Side-chain edits in a minibinder against a Streptomyces small hydrophilic protein

The starting design is a 93-residue minibinder that lays a four-stranded sheet across a helical surface of its target, the small hydrophilic protein from Streptomyces. All structures and binding effects here are computed, with nothing measured in the lab.

Target sequence: MSVANEYRGRARELQAIADAWQRAAEEATDPEQRQRLMDKARRVKEQSEQEARLSDRDTTGPQK

Starting design: SEETVKAIKEVLEKYGLKAELVYEEEVNDDDPWFYLRLDARDKNGELVMIAYVAYDPEERVFAIALIAKNPDEVDAEELYEAFKEALKKLLEN

The predicted pose of the binder on its target:
């Protein structure tokens, strides 16, 4: 089991947690709290995407 | 977070699952929150479900993600509601 596989698993877990924050936001009754939780969900999703890129070295996106 | 782990383990035990805390991760100093990963296994030691439970102490909100290996073998929606109820009781104290 490689360290890269663990990082790829971390990206998946952060994506699941981002979805959990989104669901929590949708269940919030206070619109300001809902917005703050939606913002958190977005930030966690962005972190998940960054972790996925770090774990997948065959992605050569910087060639743009 | 010991109380959170205990509450989650008690819920999973009612469904015949043995839970193991895999890790706890703290995130972001400016907007601190943390999450737990628990692996839920059957009596044979087979992984049945992964539970992620996140908590934001400023908002006082838990966020829950349940990933069932085989959705036919575990009622993830029933467990989700059970986790919400158990964690809500923690916040009442």
């Amino acid at each position: 089991m490689s360290v890269a596989n663990e990082y790829r698993g971390r990206a998946r877990e952060l994506q699941a947690i981002a979805d959990a924050w989104q669901r929590a936001a949708e269940e919030a009754t206070d619109p300001e709290q809902r917005q703050r939780l939606m913002d958190k969900a977005r930030r966690v999703k962005e972190q998940s995407e960054q972790e996925a890129r770090l774990s997948d070295r065959d992605t050569t996106g910087p060639q743009k | 977070s010991e109380e959170t782990v205990k509450a989650i383990k008690e819920v999973l035990e009612k469904y015949g699952l043995k839970a193991e805390l895999v890790y706890e991760e703290e995130v972001n100093d400016d907007d601190p929150w943390f999450y737990l990963r628990l692996d839920a296994r059957d009596k044979n030691g087979e992984l049945v479900m992964i539970a992620y439970v996140a908590y934001d102490p400023e908002e006082r909100v838990f966020a829950i993600a349940l990933i069932a290996k085989n959705p036919d073998e575990v009622d993830a929606e029933e467990l989700y509601e059970a986790f919400k109820e158990a964690l809500k009781k923690l916040l009442e104290n």

The binder's sheet covers target Ala16, Ile17, Ala20 and Trp21, with salt bridges around the edges. Each variant is made from the best design so far, called the parent, and compared with it.

The first edit, N44D, changes a binder loop asparagine that has no stable contact with the target. The variant scores level with the parent and is not kept. Asp44 makes no lasting contact either, which probably explains the tie.

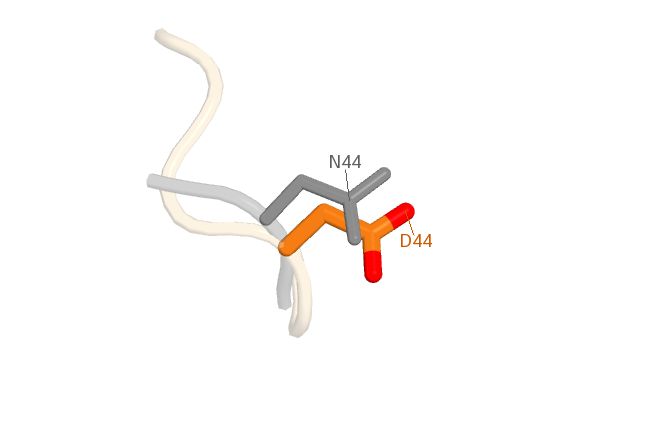
N44D, with the old side chain gray and the new one orange; target residues, blue in close-ups, are too distant to appear here. The close-ups each come from a single predicted structure, whose polar contacts are dashed; a bond that most other predictions lack is treated as absent in the text.

Y52E and A54R change the third strand, where Tyr52 rests on target Glu13, Ala16 and Ile17, and Ala54 on target Trp21. The pair ranks far worse. Glu52 only grazes the target, while Arg54 meets target Ile17 and Trp21 but nears the like-charged Arg10. Placing charges on a hydrophobic patch is the likely cost, though neither edit can be blamed alone.

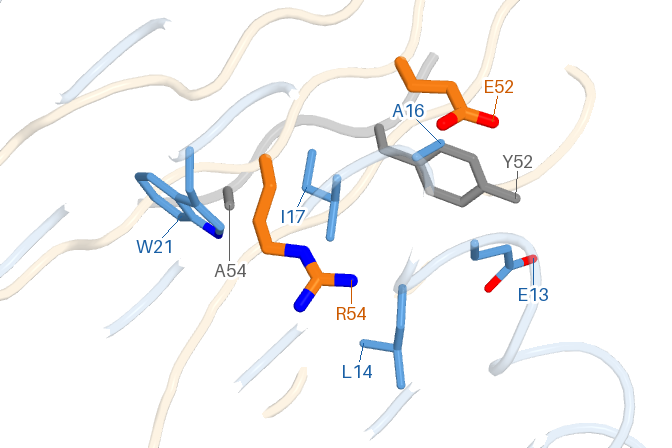
Y52E and A54R beside target Glu13, Ala16, Ile17 and Trp21.

Y80W replaces a second-helix tyrosine that hydrogen bonds to target Arg23 and Glu27. Predicted binding is essentially unchanged, and the parent stays. Trp80 lies against both residues without those bonds, so packing may compensate for them.

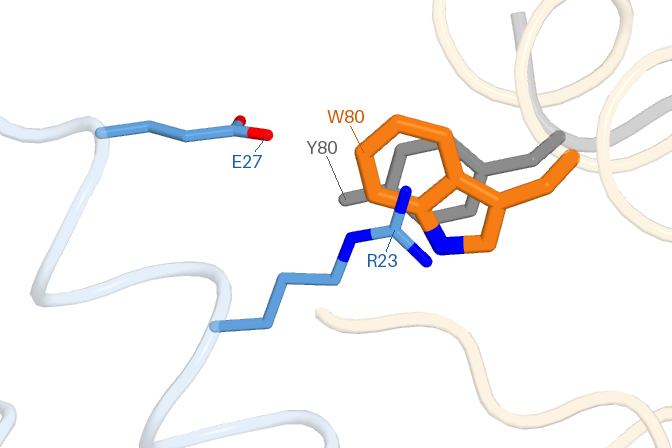
Y80W with target Arg23 and Glu27.

On the first strand, Y23K replaces a tyrosine that touches and hydrogen bonds to target Glu13. The edit is predicted to improve binding and is carried forward. Lys23 forms a salt bridge with that glutamate, which plausibly outweighs repulsion from nearby target Arg10. Binder Arg37 also gains a contact with target Tyr7, and binder Ile50 with target Val3 and Tyr7.

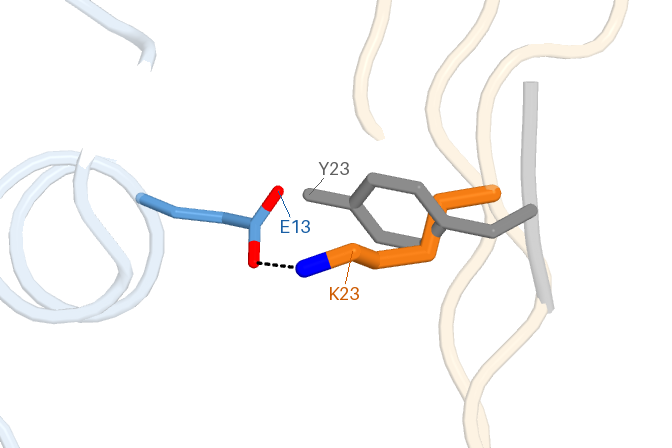
Y23K with target Glu13.

Y55F removes the hydroxyl from a third-strand residue that only brushes target Trp21. The variant ties with the parent and is set aside. Phe55 is just as peripheral, suggesting the hydroxyl adds little.

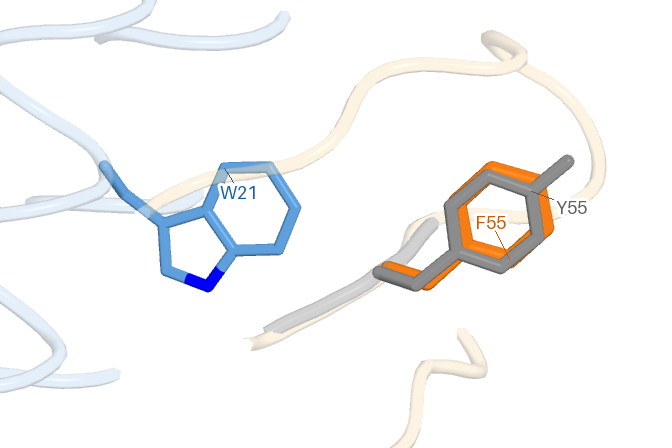
Y55F near target Trp21.

A54F enlarges the binder alanine lying against target Trp21. It scores far below the parent. Phe54 reaches target Ile17, Ala20 and Trp21, but binder Lys23 and Glu25 lose their salt bridges. Both large replacements at this position accompany steep drops, so bulk here probably pushes the sheet out of place.

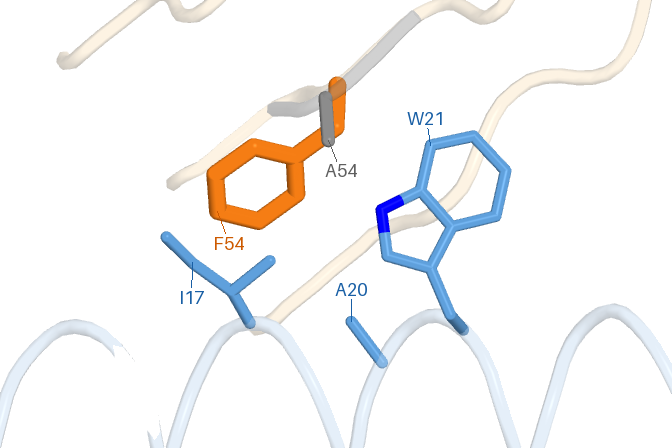
A54F against target Ile17, Ala20 and Trp21.

D31E lengthens a loop aspartate that forms salt bridges with target Lys40 and Arg43. The ranking hardly moves, and the parent stands. Glu31 loses both bridges and only skims that lysine, suggesting this position need not supply them.

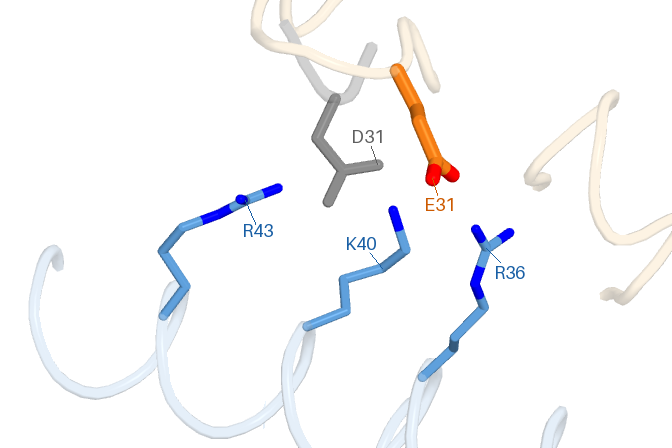
D31E with target Arg36, Lys40 and Arg43.

A63V and I64D alter the fourth strand, where Ala63 sits on target Ala20 and Trp21, and Ile64 just reaches target Ala20. Together they are predicted to impair binding. The new residues keep the same partners, so direct contacts explain little. Crowding by valine or a charge replacing a hydrophobic sheet residue could be responsible.

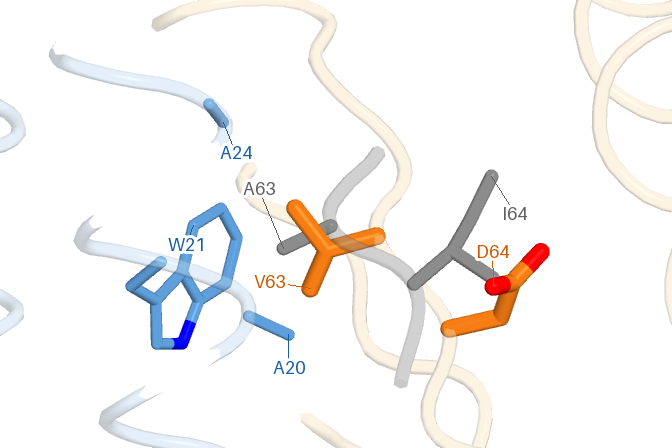
A63V and I64D near target Ala20, Trp21 and Ala24.

R37I and A65V replace a second-strand arginine that hydrogen bonds to the backbone of target Tyr7 and a fourth-strand alanine that grazes target Ala16 and Ala20. The score shows no real difference, and neither is kept. Ile37 packs against target Glu13, and Val65 against target Asp19 and Ala20, perhaps offsetting the lost hydrogen bonds, including binder Tyr35's to target Glu13.

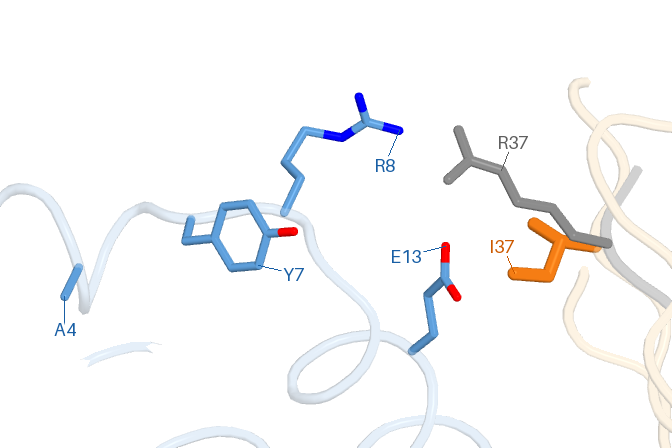
R37I with target Ala4, Tyr7, Arg8 and Glu13.

E46K and K69I are loop edits: Glu46 has no regular partner on the target, while Lys69 leans on target Val3. This variant ranks alongside the parent, which stays. Neither new residue holds a contact, so the one with target Val3 looks dispensable.

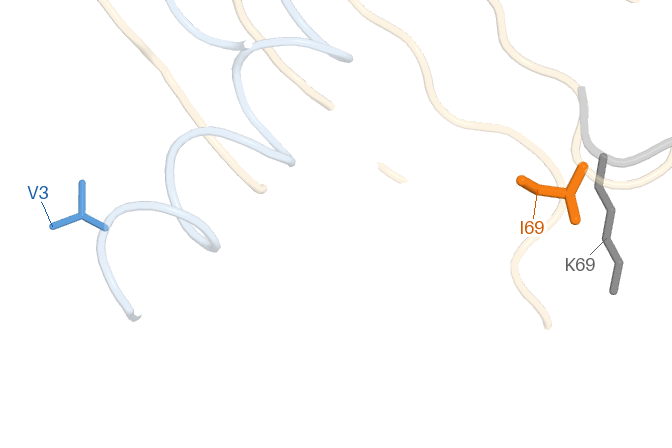
K69I near target Val3.

W33M replaces the second-strand tryptophan covering target Ile17, Trp21 and Val44, while E77Q neutralizes a helix glutamate paired with target Arg23. The variant is inferior by the score. Met33 touches target Trp21 and Lys40, and Gln77 makes a hydrogen bond in place of the salt bridge. Reduced hydrophobic coverage, the lost charge pair or both may account for it.

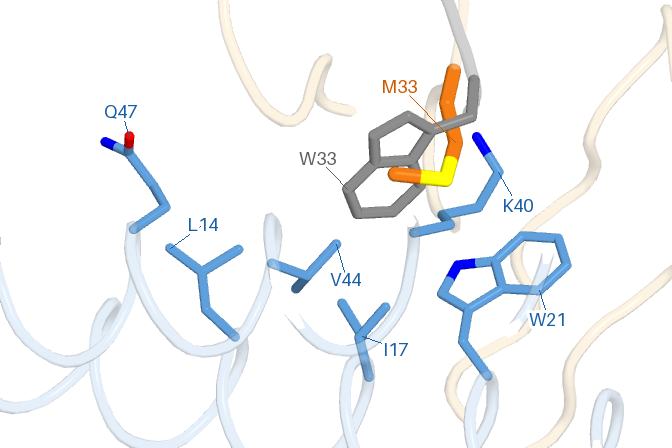
W33M among target Ile17, Trp21, Lys40 and Val44.

R37L and E59K change the arginine bonded to target Tyr7's backbone and a loop glutamate that hydrogen bonds to target Gln33, pairs with target Arg36 and touches target Leu37. The result ranks far worse than the parent. Leu37 scarcely meets the target, and Lys59 keeps only packing against target Arg36. Since binder Arg37 was replaced earlier without a net penalty, the charge reversal is the likelier cause.

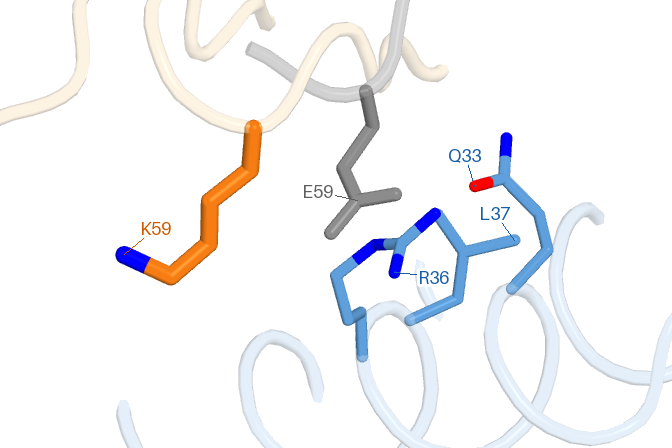
E59K beside target Gln33, Arg36 and Leu37.

W33F and R37I revisit the tryptophan over target Ile17, Trp21 and Val44 and the arginine at target Tyr7. Predicted binding holds steady, with no change of parent. Phe33 keeps the tryptophan's partners and adds target Lys40, while Ile37 meets target Glu13. An aromatic ring seems to preserve coverage that methionine does not.

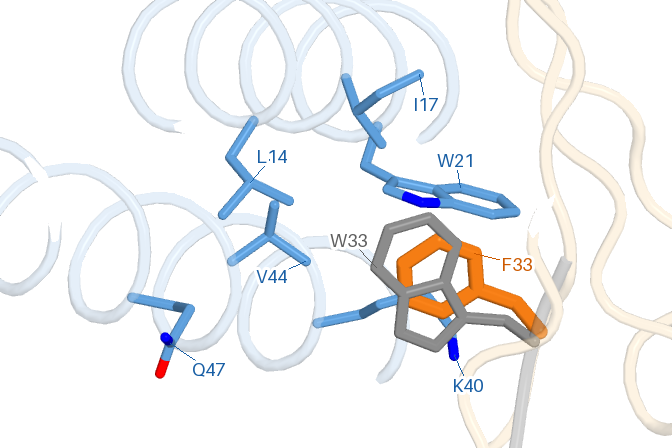
W33F among target Ile17, Trp21, Lys40 and Val44.

K23E and E59K reverse the binder charges paired with target Glu13 and Arg36, respectively. This is predicted to impair binding greatly. Both salt bridges vanish, as do the hydrogen bonds to target Gln33. Each new side chain faces its own kind of charge, so repulsion probably contributes, though the shares cannot be separated.

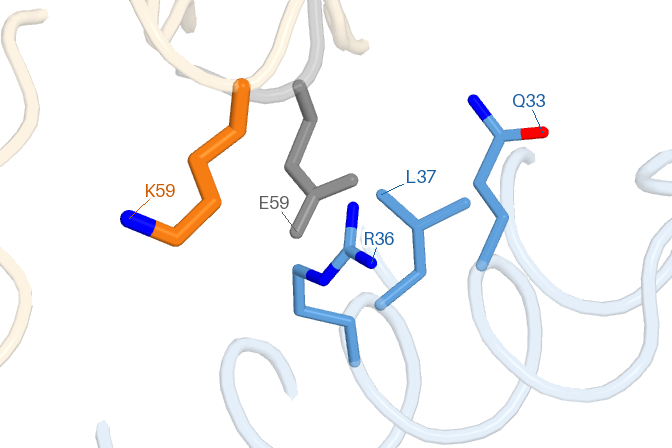
E59K with target Gln33, Arg36 and Leu37.

F62L and I64L change fourth-strand residues that lightly touch target Ala24 and Ala20, respectively. The variant scores below the parent. Both leucines make the same faint contacts, leaving the drop largely unexplained; the original residues may support the binder's own fold.

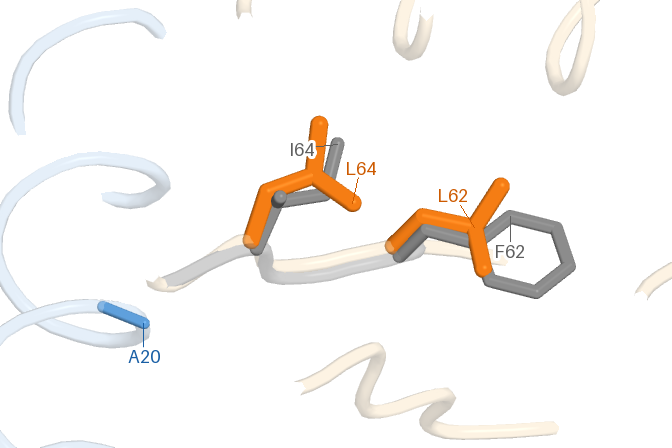
F62L and I64L near target Ala20.

D31S replaces the loop aspartate bridging to target Lys40 and Arg43, and F83L a second-helix residue with no lasting target contact. The pair is superior by the score and becomes the parent. Ser31 has a backbone hydrogen bond with target Lys40, binder Asp29 takes over both salt bridges, and Leu83 stays off the interface. The loop may now sit better, but an internal effect of F83L is also possible.

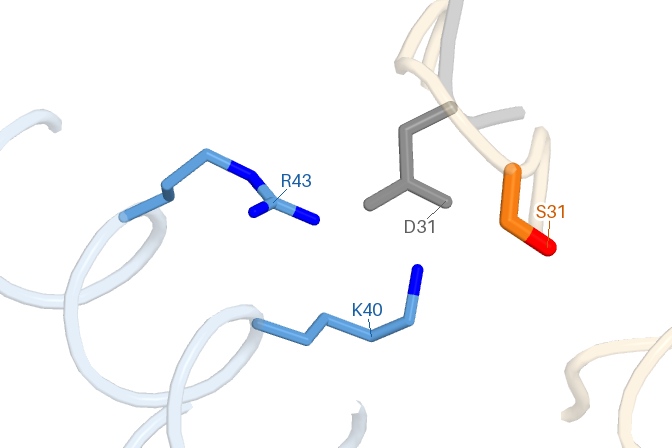
D31S with target Lys40 and Arg43.

E13A and E81Q neutralize the binder's own Glu13 and Glu81, helix residues without stable target contacts. They score about even with the parent and are not adopted. Ala13 stays clear and Gln81 only brushes target Arg23, so both appear peripheral.

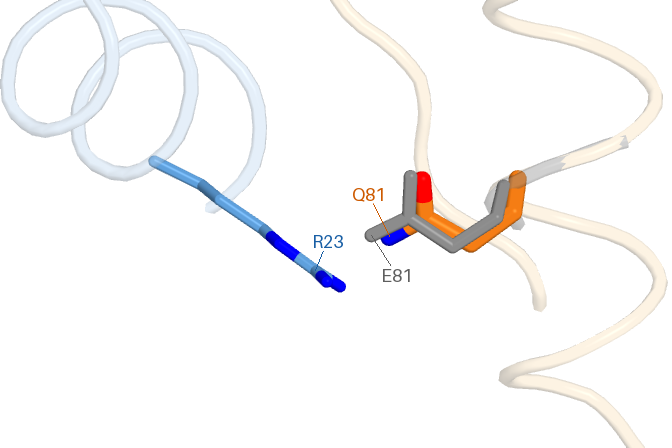
E81Q near target Arg23.

F62Q and I64F return to the fourth-strand pair that skims target Ala24 and Ala20. This variant ranks worse. Gln62 remains marginal and Phe64 gains a backbone hydrogen bond with target Arg23, but binder Glu77 loses its bridge to that arginine and binder Tyr80 its hydrogen bond to target Glu27. Altered packing between the binder's sheet and helix could explain this.

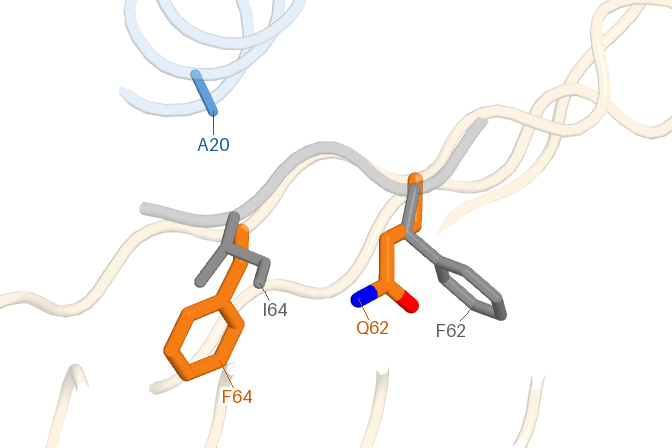
F62Q and I64F near target Ala20.

The best design overall carries Y23K, D31S and F83L. It ranks better than the start, and its interface is predicted with confidence.

Final design: SEETVKAIKEVLEKYGLKAELVKEEEVNDDSPWFYLRLDARDKNGELVMIAYVAYDPEERVFAIALIAKNPDEVDAEELYEALKEALKKLLEN

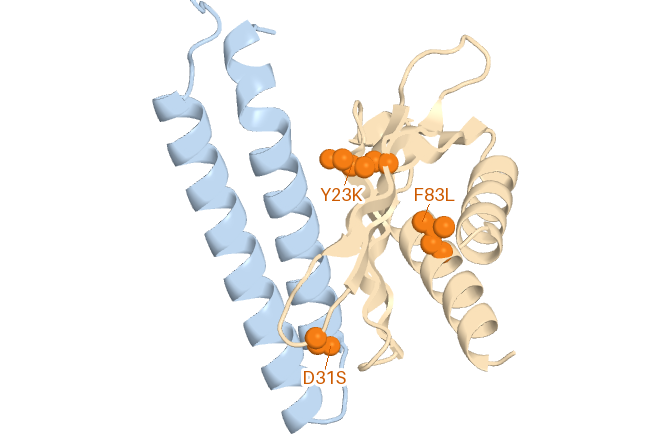
The final complex, with the target pale blue, the binder pale orange and the Y23K, D31S and F83L side chains as orange spheres.

For this target, the predictions favor a close-fitting hydrophobic center over its Ala16, Ile17, Ala20 and Trp21. On the binder, that means tryptophan or phenylalanine at 33, tyrosine at 52, and alanine at 54 and probably 63. Around the center they favor complementary charges: binder Lys23 against target Glu13, and binder Glu59 against target Arg36. Binder Glu25, Asp29, Glu77 and Lys84 complete the rim, pairing respectively with target Arg10, Lys40 and Arg43 together, Arg23, and Glu27, although none is tested alone.

The predictions disfavor bulk at binder position 54, charges in the hydrophobic center, and like charges facing target Glu13 or Arg36. They also favor leaving binder Phe62 and Ile64 in place: these hardly meet the target, yet every variant that changes them scores below its parent.